Interviewer: The target is a sulfurtransferase TusA family protein from Acinetobacter, and the sequence may be a single domain of it. The target: MTDPNATFIEIDAIGKPCPMPLLMLKRAIKSAPAQQKFCLKASDPNSEIDILRYCQLQKRQCQMIKISEHELHYIIE
The starting nanobody, with each chain numbered straight through from its first residue: QVQLVESGGGLVQAEGSLRLSCLVSGDDFDDYYMGWYRQAPGKQREFVARITLFGVTRYADSVRGRFTISKDNSKKTLYLQMGSLQPEDTAVYYCRLNGWGDYWGQGTQVTVSS

Predicted structure:
Amino acid sequence: MTDPNATFIEIDAIGKPCPMPLLMLKRAIKSAPAQQKFCLKASDPNSEIDILRYCQLQKRQCQMIKISEHELHYIIE
Amino acid sequence: QVQLVESGGGLVQAEGSLRLSCLVSGDDFDDYYMGWYRQAPGKQREFVARITLFGVTRYADSVRGRFTISKDNSKKTLYLQMGSLQPEDTAVYYCRLNGWGDYWGQGTQVTVSS
Repeated sequence: MTDPNATFIEIDAIGKPCPMPLLMLKRAIKSAPAQQKFCLKASDPNSEIDILRYCQLQKRQCQMIKISEHELHYIIE
Repeated sequence: QVQLVESGGGLVQAEGSLRLSCLVSGDDFDDYYMGWYRQAPGKQREFVARITLFGVTRYADSVRGRFTISKDNSKKTLYLQMGSLQPEDTAVYYCRLNGWGDYWGQGTQVTVSS
């Protein structure tokens, strides 16, 4: 069921080096309902490959939005 | 708690090969970036190689093409295959696991004679 007003849970991994953003996302996904959406905030651009790959394995859509040089948002549905 | 035990070091002639092993005991082997670092006498510890949770590797320029990092999840063991060894590779080699915790092994000596 898709709910256009569904709340995104924020995961704050700003300032965390790899692999922490991925590990924080993995923990959040495992502890939440299957359709829970997330906004993962990270600073380390080297996390992108791991985050996108994990989302693909979990059959979730993931879009990266660059807010600034040190702030990347991953929208995970 | 995680413990790391390196092995496979020793004395080898230039152009020789060694295989280092790092046996991991304790928690979830699958949730770590794993790597090898080395420290020569009088120098700072330097990065050698790293493998991610998904098997993506990275190498220092000085070892690219000569060293290969790998892991065996079923044996909970990290490896470093070192080929074409040179005297400049002489160092203590440390394995490192980085994840929810940051763990280092005790080190294994590699000495390359000319």
Nobody has measured binding for any of these designs; the structures and the outcomes are all computed. When you have a moment, how does the W100D mutant compare with the working design, which is still the starting nanobody, in its affinity for the target?

Designer: It is predicted to fall short, so the working design keeps Trp100. That residue sits in CDR3, where its broad aromatic side chain lies against the target's Met20, Leu23, Met24 and Arg27. With aspartate there, the model no longer gives a placement it trusts. A likely reason is that a small, charged side chain cannot replace that greasy contact.

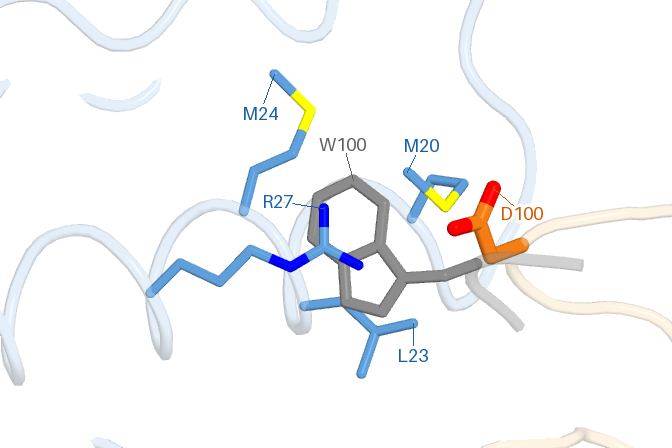
Close-up of W100D, with the old side chain in gray, the new one in orange and the target's Met20, Leu23, Met24 and Arg27 in blue. Each close-up shows one of several predicted models, with close polar atoms joined by dashes; the text counts only contacts that most of the models share.

Interviewer: If N98V were adopted, would it be worth keeping for binding purposes?

Designer: Yes, predicted binding improves with it, and Val98 joins the working design. This is another CDR3 position, at the edge of the contact. Asn98 only grazes the target's Cys18 and Pro19, and Val98 only grazes Pro19. Contacts this light don't account for the gain. Perhaps a nonpolar side chain is simply more at ease beside a proline than a polar one.

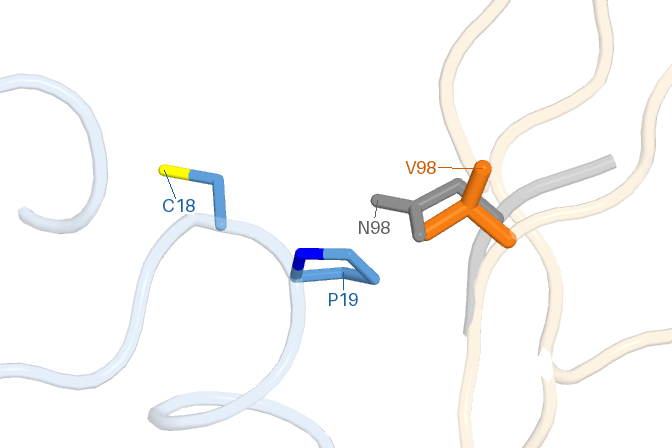
Close-up of N98V beside the target's Cys18 and Pro19.

Interviewer: Next come two replacements together, D31Y and W100F. Does the mutant retain, exceed or fall short of the working design's binding?

Designer: It falls far short, by prediction, and neither replacement is kept. Asp31, in CDR1, lies against the target's Leu23 and forms a salt bridge with the target's Lys26. Trp100 makes the broad contact I described before. With both changed, the model is unsure how the nanobody sits. Tyrosine cannot supply the negative charge that Lys26 pairs with, which may be part of the trouble, but this mutant can't tell us which replacement does the harm.

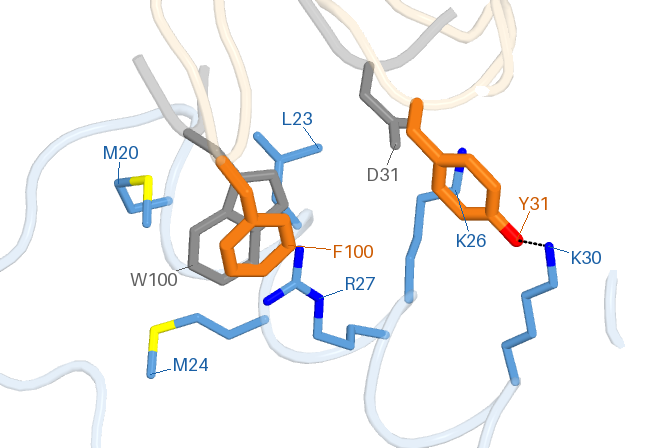
Close-up of D31Y and W100F with the target's Met20, Leu23, Met24, Lys26, Arg27 and Lys30.

Interviewer: Then consider D31Y by itself, with Trp100 left in place. Does it raise, lower or preserve binding to the target?

Designer: It lowers it a great deal in the predictions, and Asp31 stays. So D31Y is enough to cause a large loss without any help from position 100. The salt bridge to the target's Lys26 is no longer reliably modelled, nor is the contact with Leu23. The likeliest reason is the missing negative charge. What W100F does alone remains unknown.

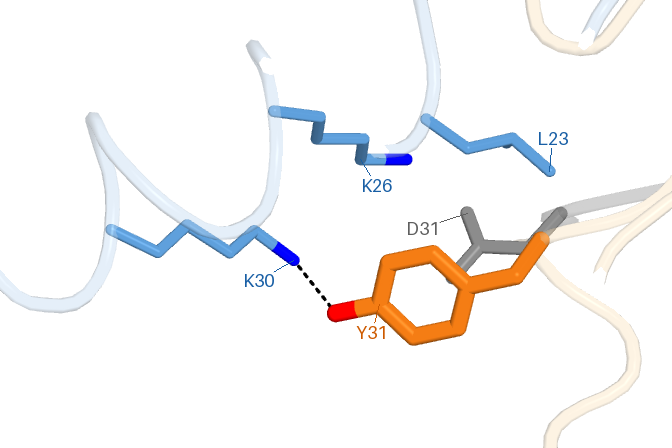
Close-up of D31Y with the target's Leu23, Lys26 and Lys30.

Interviewer: How does the G99Y mutant compare with the working design in its affinity for the target?

Designer: It is expected to bind far worse, so Gly99 remains. This glycine sits in CDR3 between Val98 and Trp100, and it only skims the target's Pro19, Met20 and Leu23. Tyrosine might seem to offer more contact, yet the model finds no dependable arrangement for it. My inference is that the loop sits too close to the target here to fit a large side chain.

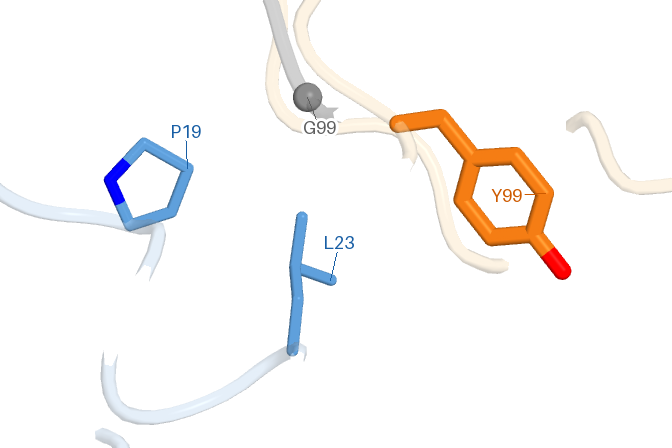
Close-up of G99Y with the target's Pro19 and Leu23.

Interviewer: Would L53D be worth keeping for binding?

Designer: No, predicted binding declines sharply with it, and the working design is unchanged. Leu53 is in CDR2, where it rests against the target's Pro19. Once it becomes aspartate, that contact can't be placed with any confidence. An acidic side chain is probably a poor partner for a nonpolar proline.

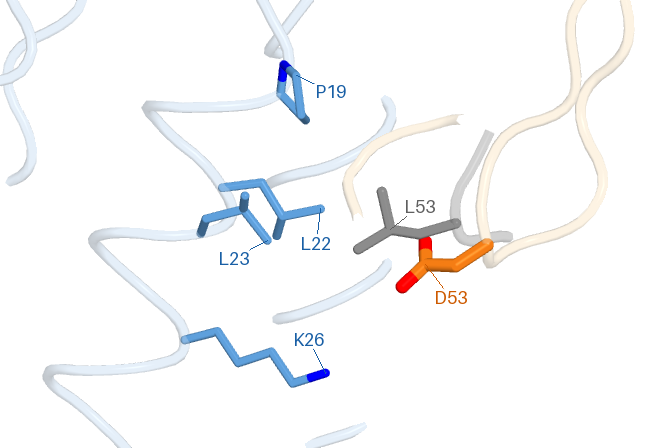
Close-up of L53D, laid onto the earlier design's pose, with the target's Pro19, Leu22, Leu23 and Lys26.

Interviewer: Take D31V and Y33I together. Does this mutant retain, exceed or fall short of the working design's binding?

Designer: It falls well short in the predictions, and both CDR1 residues stay as they were. Asp31 has its salt bridge to the target's Lys26. Tyr33 lies against the target's Cys18 and Pro19 and hydrogen-bonds to Asp50. Neither new side chain can be placed reliably. Valine has no charge to offer Lys26, which fits the loss seen with D31Y, but Y33I is not tested separately, so its share is open.

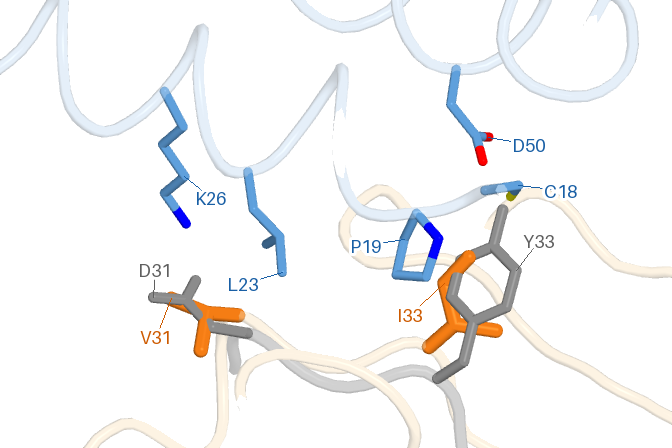
Close-up of D31V and Y33I with the target's Cys18, Pro19, Leu23, Lys26 and Asp50.

Interviewer: Consider D31T with G99Y. Does the pair raise, lower or preserve binding?

Designer: It lowers predicted binding by a wide margin, and neither replacement is carried forward. Threonine is closer to aspartate in size than tyrosine is, but it is uncharged, so it can't keep the salt bridge with the target's Lys26. Tyr99 already causes a large predicted loss by itself, so this mutant says little about threonine. The model has no clear placement for either residue.

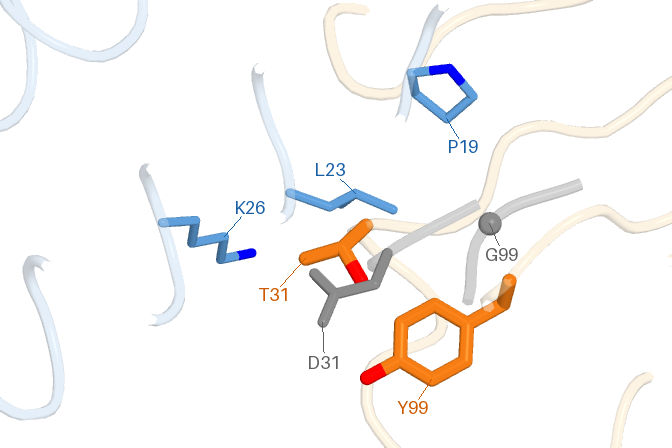
Close-up of D31T and G99Y, laid onto the earlier design's pose, with the target's Pro19, Leu23 and Lys26.

Interviewer: How does G99D, a smaller replacement at that glycine, compare with the working design?

Designer: It too is predicted to be far weaker, so the glycine stays. Gly99 has only faint contacts with the target's Pro19, Met20 and Leu23, and the model can't settle where Asp99 would go. Since aspartate is much smaller than tyrosine, bulk alone may not be the issue. Perhaps this spot has little room for any side chain at all.

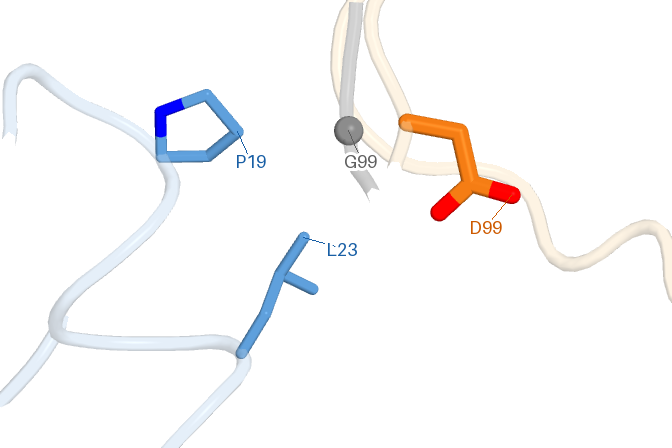
Close-up of G99D, laid onto the earlier design's pose, with the target's Pro19 and Leu23.

Interviewer: And if G99L were adopted, would it be worth keeping?

Designer: No, the predictions again show a large decline, and Gly99 is retained. Leucine is nonpolar, as are the target's Pro19, Met20 and Leu23 nearby, so polarity is not an obvious objection. Even so, the modelled interface loses its certainty. Aromatic, acidic and greasy side chains all do badly here, which suggests that what matters is having no side chain.

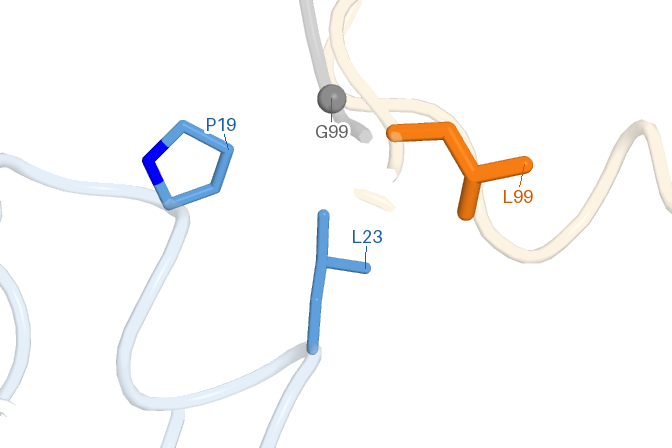
Close-up of G99L with the target's Pro19 and Leu23.

Interviewer: Does the D31W mutant retain, exceed or fall short of the working design's binding?

Designer: It falls far short, as modelled, so Asp31 is kept. Tryptophan could in principle cover more of the target's Leu23, but it has no negative charge for Lys26. The model can't position it with confidence. As with tyrosine, the lost charge is the simplest explanation, though the added bulk could also contribute.

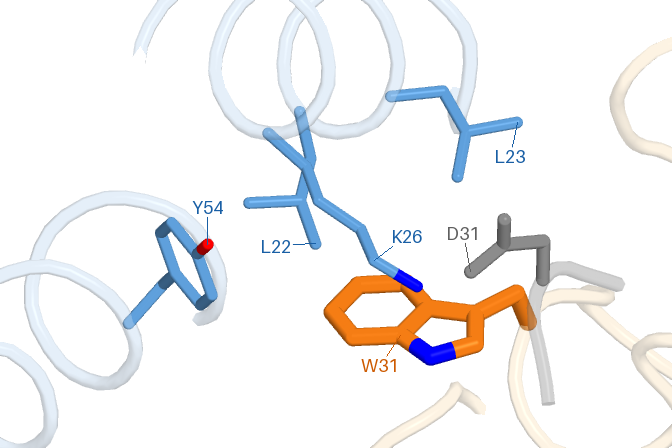
Close-up of D31W with the target's Leu22, Leu23, Lys26 and Tyr54.

Interviewer: Consider F54Y together with D102S. Do they raise, lower or preserve binding?

Designer: They raise it in the predictions, and both enter the working design. The binder's residue 54, in CDR2, reaches the target's Leu22, Asp50, Arg53, Tyr54 and Leu57, and it touches the same five as tyrosine or phenylalanine. Residue 102, in CDR3, has no lasting contact with the target before or after. So the contacts don't explain the gain, and the pair alone can't show which replacement brings it.

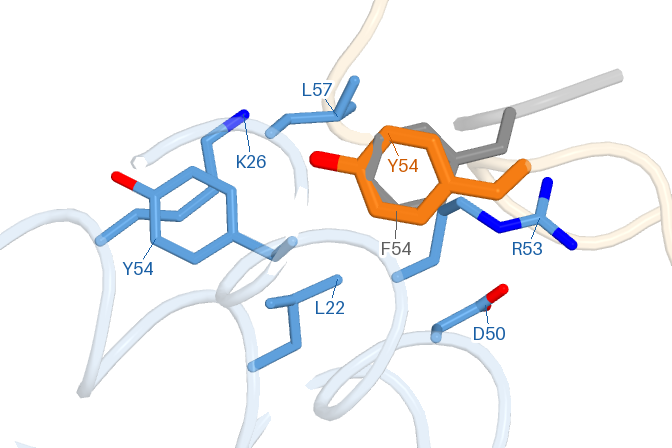
Close-up of F54Y with the target's Leu22, Lys26, Asp50, Arg53, Tyr54 and Leu57.

Interviewer: Y54F puts the phenylalanine back while keeping Ser102. How does that mutant compare with the working design?

Designer: It is predicted to bind less well, so the binder keeps Tyr54. This isolates the position: with Ser102 present, tyrosine is favored over phenylalanine. The listed contacts are again identical, but the side chains differ only by tyrosine's hydroxyl. That bit of polarity probably suits a patch where the target's Asp50 and Arg53 sit among greasy residues. D102S still has no test of its own.

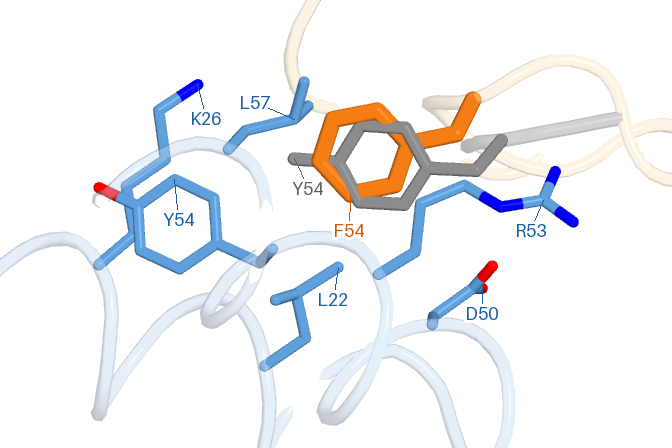
Close-up of Y54F with the target's Leu22, Lys26, Asp50, Arg53, Tyr54 and Leu57.

Interviewer: Would D30E be worth keeping?

Designer: Not especially; predicted binding hardly changes, and the working design keeps Asp30. This CDR1 residue has no more than a glancing contact with the target's Lys26, and Glu30 has no steady one. The negative charge is preserved and little contact is at stake, which probably explains the flat result.

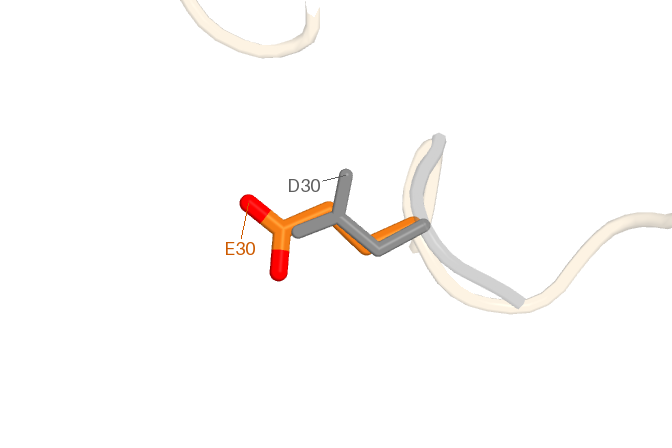
Close-up of D30E, where no target residue is near enough to be drawn.

Interviewer: Now Y33L. Does it retain, exceed or fall short of the working design's binding?

Designer: It exceeds it by a large predicted margin, and Leu33 is carried forward. Both side chains lie against the target's Cys18 and Pro19. The hydrogen bond from Tyr33 to the target's Asp50, present in the starting design, is already absent from the working design's modelled contacts, so this replacement doesn't give it up. The contact list doesn't explain so large a gain. A fully nonpolar side chain may simply suit Cys18 and Pro19 better.

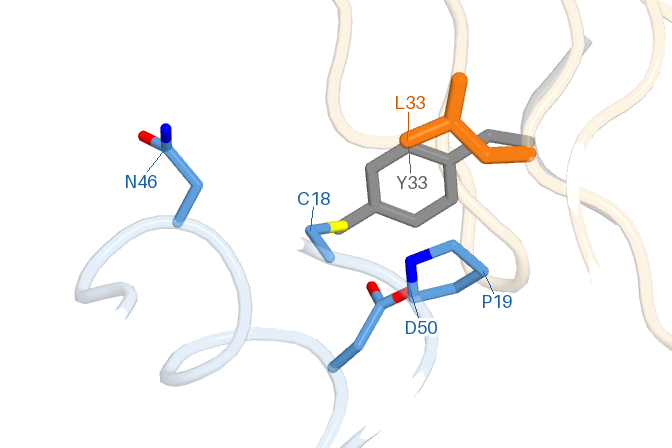
Close-up of Y33L with the target's Cys18, Pro19, Asn46 and Asp50.

Interviewer: Consider L53F with V56D, both in CDR2. Do they raise, lower or preserve binding?

Designer: They lower it severely in the predictions, and neither is kept. Leu53 rests against the target's Pro19 and Leu22, and its backbone hydrogen-bonds to Asp50. Phe53 touches Pro19, Leu22, Leu23 and Asp50, but that hydrogen bond is no longer listed. Val56 sits against the target's Ile49, whereas Asp56 brings a negative charge close to the target's Asp50. The binder's Tyr54 also loses its contact with Leu22. Repulsion between the two acids is a plausible cause, but the replacements aren't separated.

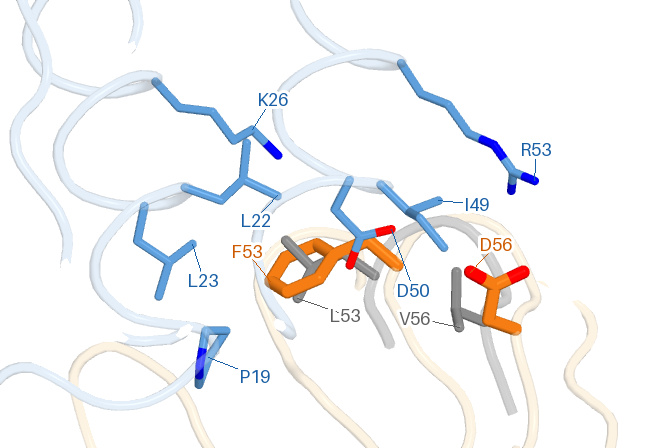
Close-up of L53F and V56D with the target's Pro19, Leu22, Leu23, Lys26, Ile49, Asp50 and Arg53.

Interviewer: Which design stands as the overall best?

Designer: The one carrying N98V, F54Y, D102S and Y33L. It is predicted to bind far better than the starting nanobody, with a confidently modelled interface. Its sequence: QVQLVESGGGLVQAEGSLRLSCLVSGDDFDDYLMGWYRQAPGKQREFVARITLYGVTRYADSVRGRFTISKDNSKKTLYLQMGSLQPEDTAVYYCRLVGWGSYWGQGTQVTVSS

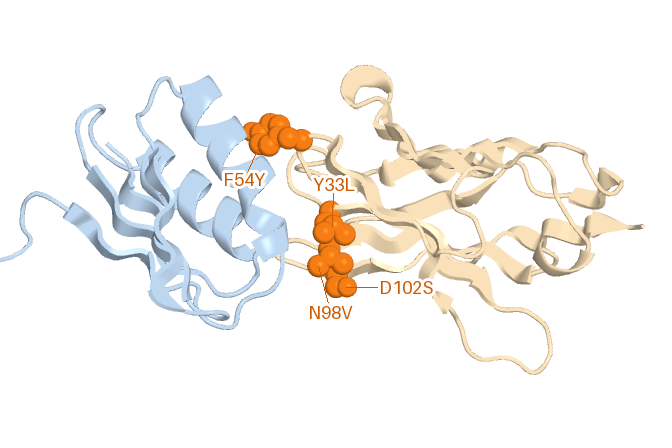
The whole final complex, with the target in pale blue, the binder in pale orange and the side chains that differ from the start as orange spheres.

Interviewer: So what does this target want from a binder?

Designer: The predictions favor a mostly greasy surface with a few well-placed polar groups. In CDR1, they favor an acid at position 31 to pair with the target's Lys26; tyrosine and tryptophan each fail there alone, while valine and threonine were tried only alongside other changes. Position 33 favors leucine over tyrosine against Cys18 and Pro19. Isoleucine there remains unsettled, and position 30 seems to tolerate either acid.

In CDR2, position 54 favors an aromatic side chain with a hydroxyl, set among the target's Leu22, Asp50, Arg53, Tyr54 and Leu57. Position 53 favors leucine over aspartate beside Pro19. Val56 suits Ile49, and an acid there looks risky so near Asp50, though that was tested only together with L53F. Thr52 and Arg58 are modelled with hydrogen bonds to the target's Asp50 and Asn46, but neither was varied.

In CDR3, the predictions favor tryptophan over aspartate at position 100, against Met20, Leu23, Met24 and Arg27, and valine over asparagine at position 98. Position 99 should stay glycine, since all three side chains tried there are predicted to cost a great deal. Above all, avoid losing the charge at 31, filling the space at 99, or putting an acid where the target offers a greasy surface.